Designing an antibody against a CRM domain

How can an antibody grip a largely helical surface where acidic side chains sit among exposed methionine, phenylalanine and isoleucine? It must cover the greasy groups while finding partners for any charges it removes from water. This site belongs to a CRM domain-containing protein from a Cycloclasticus symbiont of Bathymodiolus heckerae. Every structure and change in binding here is predicted, not measured.

Target: MPLLQKQLKNLRKLAHHQKVIVIVGQHGLTDSVMFEIDNALEIHELLKVRISAGDKTDRNQVIDNIAQQTQSEIVQRIGHIAVFYRQGENNKFST

Starting antibody Fv: VH: QVQLVQSGAEVKKPGSSVKVSCKASGGTFSKDVFIWVRQAPGQGLEWMGRISIFYDSTNYAQKFQGRVTITADKSTTTAYMELSSLRSEDTAVYYCARLTNPYTPRALEDWGQGTLVTVSS VL: DIQMTQSPSTLSASVGDRVTITCRASQSIYKRLAWYQQKPGKAPKLLIYKASTLQSGVPSRFSGSGSGTEFTLTISSLQPDDFATYYCQQYYSRVGTFGQGTKLEIK

The predicted pose of the binder on its target:
């Protein structure tokens, strides 16, 4: 289910205090990184990721690929930072 | 409709190699992950290895490291598992399985019919 | 590799019984656990993923629970079709190891 605008606004507030948990390095998306991101989404539900390399177009493609392959929602993308949300069974953020 | 069709049964001598094929139909082969699992007679399931076709990446169980090679051919939509230095203990049914959602939920929904490989002295 | 240990190895039960099978992981796998059913001569069939989510088409008498290192599969009222071997599998690691299996037999 796509997030409502109210839900997105709340998640963006919460994301402000989140630490970067996963870094996508100069090699871009790899099988290993995708595994790490999906596991982190299941654990944390709201996940801040740094995309270290590439121009804006490259970074946006990486972000879109992450969301598609993990079936998550893009909460925010600013510069080299993207925030993803996927409701887990613990429902930590009560969206 | 997604189907995995494996190559037929094989009889091999100790010390030789076997290469089992897994022909995939349906789905987007290039984004799939394939997993190989075997089952010796009367025994449990044993995970052998996986290939991420999109990322061109393989992982093998420690037990099979050095003896197993998993490959894929996009032009024929076929995955392969080759096991070398065969022993009688390698007699088993070999299954391929596909993850069409390879990162979430990663559970094995699609299985081939199995290929019996018999290693006889 | 992460070790998965199932118990019991064999379970005898009658139609209508409630049965429980357990699975223990050598380290936390969170909820990255699947359960499979296998009948002789057939490929395994996925029953449950994410420890507790039923695969589409699986009867509601099947349920799963647990997280971390300990997990259970429960069949609330055993049917004739349920006599099979059951396997747990962790998929937290890229090396997705199986438990050794539990054979469920007619008493």
């Amino acid at each position: 289910m796509p997030l409502l605008q109210k839900q997105l606004k709340n998640l963006r507030k919460l994301a402000h205090h989140q630490k970067v948990i996963v870094i996508v390095g100069q090699h871009g998306l790899t099988d290993s990184v995708m595994f790490e991101i999906d596991n982190a989404l299941e654990i944390h539900e709201l996940l801040k990721v740094r995309i270290s390399a590439g121009d804006k177009t490259d970074r946006n493609q990486v972000i879109d690929n992450i969301a598609q392959q993990t079936q998550s929602e893009i909460v925010q993308r600013i510069g080299h930072i993207a925030v993803f949300y996927r409701q887990g069974e613990n429902n930590k953020f009560s969206t | 409709q997604v189907q995995l069709v494996q190559s037929g049964a094989e009889v091999k001598k100790p010390g030789s190699s076997v290469k089992v094929s897994c022909k995939a139909s349906g789905g987007t082969f290039s984004k799939d992950v394939f997993i190989w699992v075997r089952q010796a007679p009367g025994q449990g399931l044993e995970w052998m290895g996986r290939i991420s076709i999109f990322y061109d990446s393989t992982n093998y169980a420690q037990k099979f490291q050095g003896r197993v090679t998993i490959t894929a051919d996009k032009s024929t939509t076929t995955a392969y598992m080759e096991l070398s230095s065969l022993r009688s203990e390698d007699t088993a049914v070999y299954y391929c399985a596909r993850l069409t959602n390879p990162y979430t939920p990663r559970a094995l929904e699609d299985w081939g019919q199995g290929t019996l490989v018999t290693v006889s002295s | 590799d992460i070790q998965m240990t199932q118990s019991p190895s064999t379970l005898s039960a009658s139609v209508g019984d409630r049965v429980t099978i357990t699975c223990r992981a050598s380290q936390s796998i969170y909820k990255r656990l699947a359960w499979y059913q296998q009948k002789p001569g057939k490929a395994p069939k996925l029953l449950i993923y994410k420890a507790s989510t039923l695969q589409s088409g699986v009867p509601s008498r099947f349920s799963g629970s647990g997280s971390g290192t300990e997990f259970t599969l429960t069949i609330s009222s055993l049917q004739p079709d349920d006599f099979a071997t059951y396997y747990c599998q962790q998929y937290y690691s890229r090396v997705g190891t199986f438990g050794q299996g539990t054979k469920l037999e007619i008493k």

Numbering is sequential along each chain. Antibody residues are labelled heavy or light, and unlabelled residues are the target's. Each variant is built on and compared with the parent, the best design so far.

Q: Light K31, in CDR-L1, forms a salt bridge with target E89. Should light K31R be considered a predicted downgrade?

A: No, an upgrade, and it becomes the parent. The arginine still touches E89, but the salt bridge disappears, as does light S52's hydrogen bond to E89. These contacts do not explain the gain.

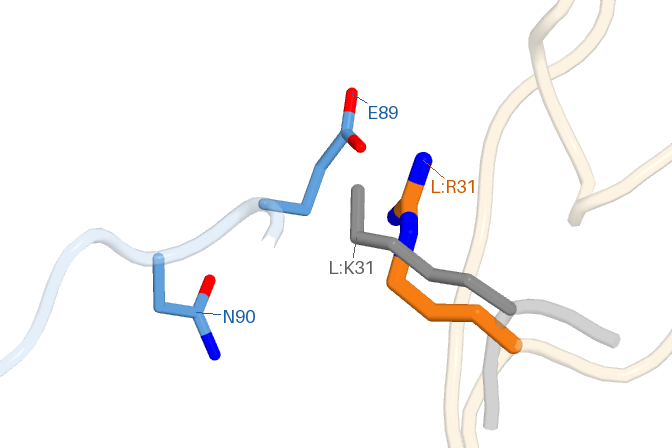
Light K31R near E89 and N90, with the old side chain gray, the new orange and target residues blue. The close-ups each come from a single predicted structure, whose polar contacts are dashed; the text follows the consensus of the predictions, so the two can differ.

Q: In CDR-H2, heavy Y55 touches T30 and D31, and heavy S57 hydrogen-bonds to D31. In CDR-H3, heavy Y103 touches Q69. Are heavy Y55H, S57Y and Y103E together a predicted upgrade?

A: No, a large downgrade. The complex cannot be modelled reliably, so its contacts are unknown. Losing two tyrosines, crowding D31 or adding acid near an acidic surface could each contribute.

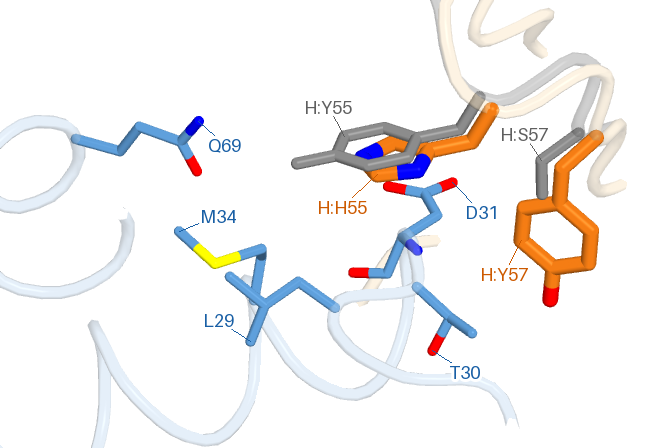
Heavy Y55H and S57Y overlaid on the parent's pose near T30, D31 and M34.

Q: Heavy Y55 touches T30 and D31, heavy T104 meets D38 and T70, and light Y30 rests against I43. Are heavy Y55L, heavy T104I and light Y30R together predicted to improve on the parent?

A: No, a large step backward. The leucine meets L29, D31 and M34, the isoleucine T70 and Q71, and the arginine I43. Heavy P105 loses F35 and D38. The missing aromatic rings may matter, but no mutation is isolated.

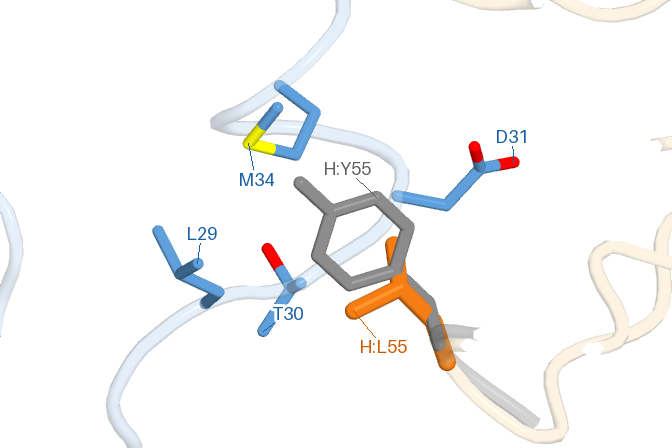
Heavy Y55L near L29, D31 and M34, with the parent overlaid on the variant's pose.

Q: Heavy T104 meets D38 and T70. In CDR-L3, light Y91 grazes F35, while light R94 pairs with D31 and touches S32 and F35. Does combining heavy T104G, light Y91D and light R94M compromise predicted recognition?

A: No, recognition improves, and all three carry forward. The glycine backbone hydrogen-bonds to D38, the aspartate grazes F35, and the methionine covers D31, S32 and F35. Heavy Y55 gains L29 and M34. A closer fit may outweigh the lost salt bridge, though credit belongs to the set.

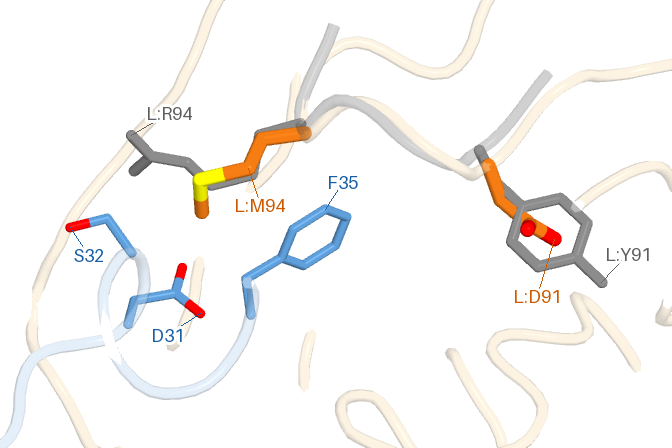
Light R94M and Y91D near D31, S32 and F35.

Q: Heavy T100, in CDR-H3, makes no lasting target contact. Is heavy T100P a predicted downgrade?

A: No, essentially a lateral move, so the parent stays. Proline also stays clear of the target, and the loop apparently tolerates its rigidity.

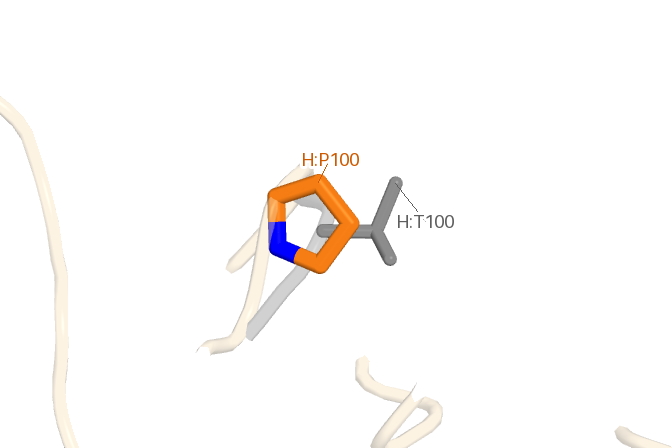
Heavy T100P, with no target residue close enough to draw.

Q: Heavy T58 lies off the interface, while the backbones of heavy G104 and light Y92 hydrogen-bond to D38 and N39, respectively. Are heavy T58P, heavy G104N and light Y92F together a predicted upgrade?

A: No, a sideways move. The proline remains uninvolved, and the asparagine trades D38 for a hydrogen bond to Q71 and contact with R86, perhaps an even exchange. The phenylalanine keeps the N39 backbone bond, which needs no hydroxyl.

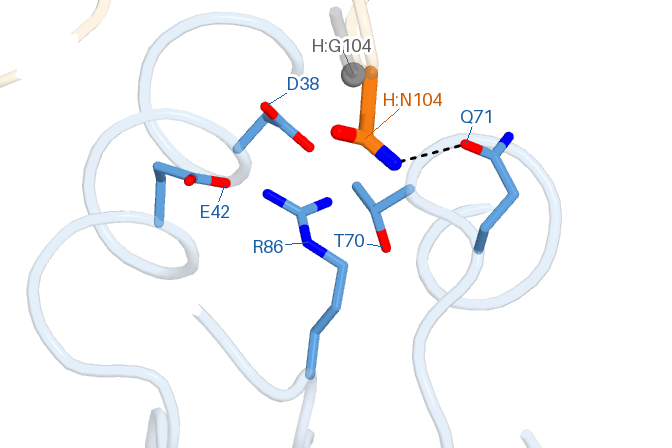
Heavy G104N near D38, Q71 and R86.

Q: Heavy P102 brushes F35 and D38, and light D91 brushes F35. Heavy Y103 hydrogen-bonds to D31, contacts M34, F35, D38 and Q69, and bonds through its backbone to R86. Are heavy P102A, heavy Y103T and light D91E together a predicted improvement?

A: No, a step backward. The alanine loses contact and the glutamate still brushes F35. The threonine reaches D38, T70 and the Q69 backbone but abandons D31, M34 and F35, plausibly the main cost.

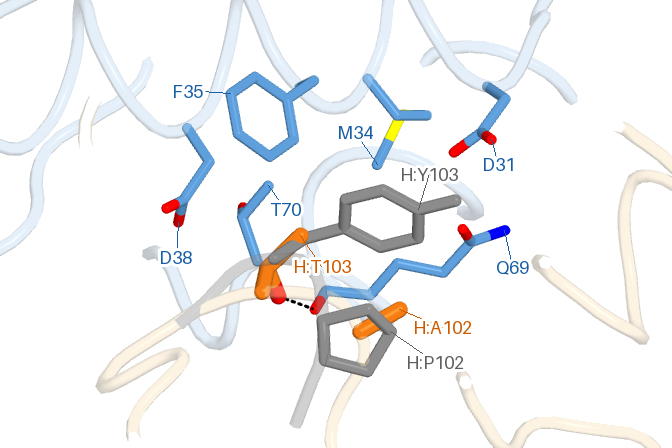
Heavy Y103T and P102A near D31, M34, F35 and D38.

Q: Heavy S52, in CDR-H2, sits against D31. Does heavy S52R compromise predicted recognition?

A: Yes, recognition is compromised. The arginine touches D31 without forming a salt bridge, heavy Y103 loses its D31 bond, and heavy R50 and Y103 both lose F35. The extra bulk probably displaces these neighbours.

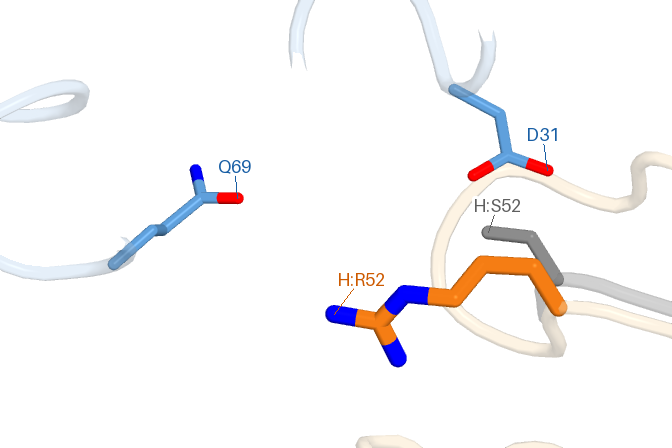
Heavy S52R near D31 and Q69.

Q: Heavy S57 hydrogen-bonds to D31. Should heavy S57T count as a predicted downgrade?

A: No, a lateral move. Threonine keeps the bond and adds contact with D31, suggesting that either small hydroxyl side chain serves.

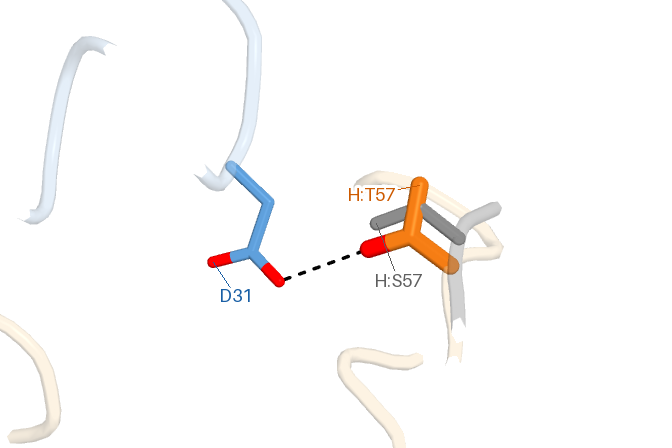
Heavy S57T beside D31.

Q: Heavy R106, in CDR-H3, lies against F35, pairs with D38, and hydrogen-bonds to N39 and the F35 backbone. Is heavy R106K a predicted upgrade?

A: No, a sideways move. Lysine loses both hydrogen bonds but keeps the F35 contact and D38 salt bridge. A long, positive side chain may be enough.

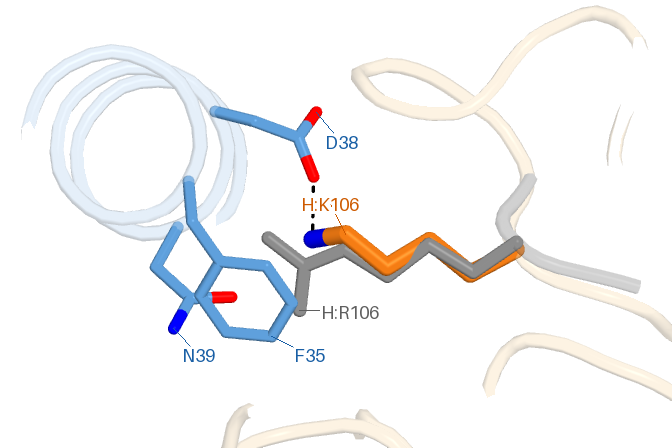
Heavy R106K near F35, D38 and N39.

Q: Light R32, in CDR-L1, pairs with D38 and touches E42, but sits near the positive R86. Is light R32I predicted to improve on the parent?

A: No, roughly equal. Isoleucine rests against N39 and E42. Relief from charge repulsion may offset the lost salt bridge.

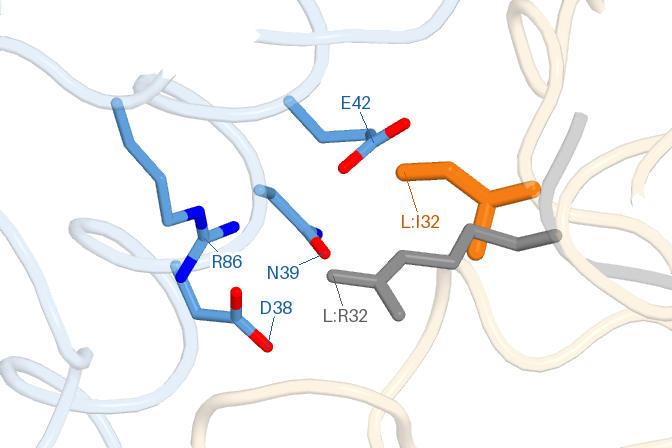
Light R32I near D38, N39, E42 and R86.

Q: Light R31 touches E89. Does light R31N compromise predicted recognition?

A: No, recognition is essentially unaffected. Asparagine hydrogen-bonds to E42, while light Y30 gains contacts with E42 and N90. Positive charge seems dispensable here.

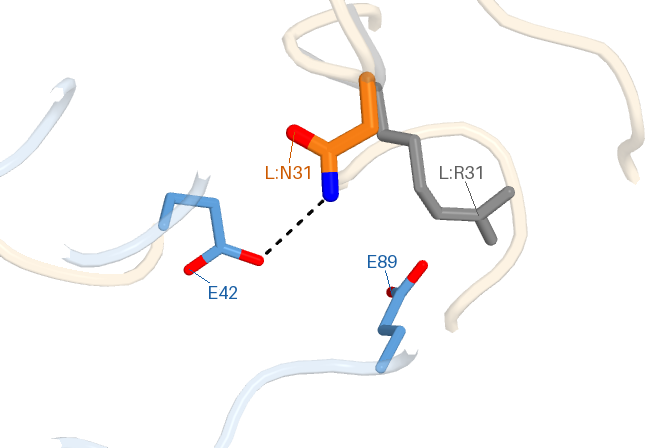
Light R31N near E42 and E89.

Q: Heavy F54 grazes Q69. Heavy Y55 covers L29, T30, D31 and M34 and hydrogen-bonds to Q69, while light Y92 holds N39. Are heavy F54S, heavy Y55R and light Y92L together a predicted downgrade?

A: Yes, a large one. The serine loses contact and the leucine keeps N39. The arginine retains L29, D31 and Q69 but misses T30 and M34, and light R32 loses its D38 salt bridge. Removing adjacent aromatic rings may loosen the fit of CDR-H2.

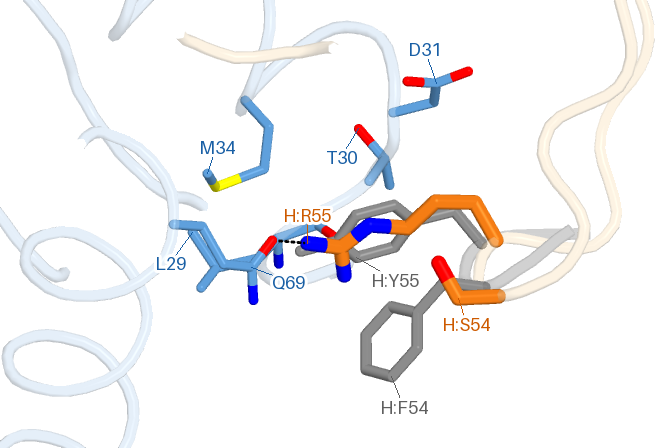
Heavy Y55R and F54S near L29, D31, M34 and Q69.

Q: Heavy R50 and R106 both touch F35 and pair with D31 and D38, respectively. Heavy Y55 covers the patch around L29 and M34. Are heavy R50W, Y55Q and R106Q together a predicted upgrade?

A: No, a large downgrade. No dependable binding arrangement emerges. Removing two charge partners and the tyrosine is a plausible cause, but their effects cannot be separated.

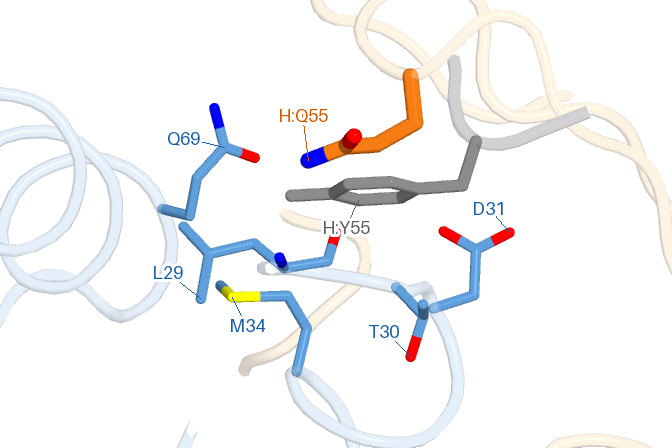
Heavy Y55Q near L29, D31, M34 and Q69.

Q: Heavy N101, in CDR-H3, skims Q69 and Q71. Is heavy N101S a predicted improvement?

A: No, roughly equal. Serine makes no persistent contact, suggesting that those glancing interactions contribute little.

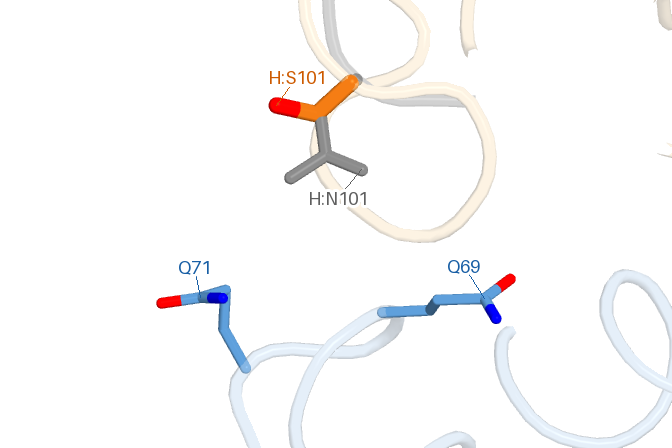
Heavy N101S near Q69 and Q71.

Q: Light R31 rests against E89. Does light R31K, restoring the starting residue, compromise predicted recognition?

A: No, recognition is about the same, and the parent stays. Lysine only grazes E89. Arginine's earlier advantage may depend on the surrounding sequence.

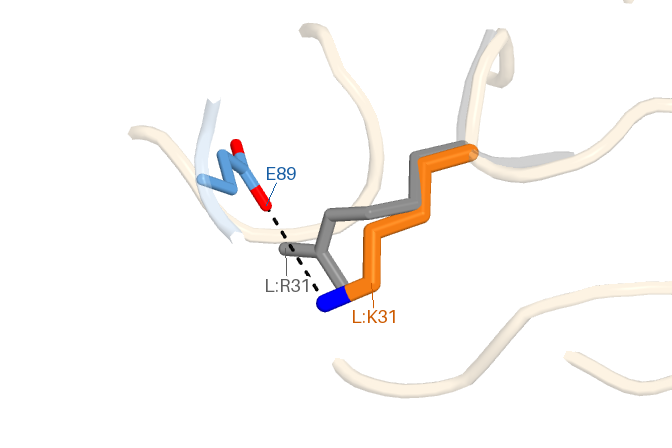
Light R31K beside E89.

The best design carries heavy T104G and light K31R, Y91D and R94M. It is predicted to bind far better than the start, with a confidently modelled interface.

Final design: VH: QVQLVQSGAEVKKPGSSVKVSCKASGGTFSKDVFIWVRQAPGQGLEWMGRISIFYDSTNYAQKFQGRVTITADKSTTTAYMELSSLRSEDTAVYYCARLTNPYGPRALEDWGQGTLVTVSS VL: DIQMTQSPSTLSASVGDRVTITCRASQSIYRRLAWYQQKPGKAPKLLIYKASTLQSGVPSRFSGSGSGTEFTLTISSLQPDDFATYYCQQDYSMVGTFGQGTKLEIK

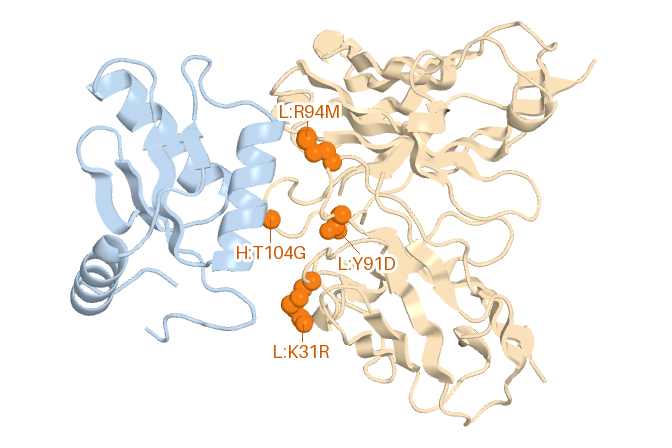
The final complex, with the target pale blue, the antibody pale orange and mutated side chains as orange spheres.

The predictions favor aromatic cover for the target's nonpolar patches, flanked by partners for its acids. Heavy Y55 covers L29 and M34, while heavy Y103 spans M34 and F35 and hydrogen-bonds to D31. Every variant replacing either tyrosine fares worse, although each carries other mutations too. Long, positive side chains at heavy 50 and 106 pair with D31 and D38 while touching F35, and lysine also serves at heavy 106.

Small hydroxyl side chains suit heavy 52 and 57. Heavy G104, light D91 and light M94 are favored as a set, and light 92 holds N39 through its backbone. Heavy 100 and 101 and light 31 and 32 tolerate the mutations tried in the final parent. The predictions argue against stripping out the central tyrosines, or forcing a bulky arginine into heavy 52 simply because an acid lies nearby.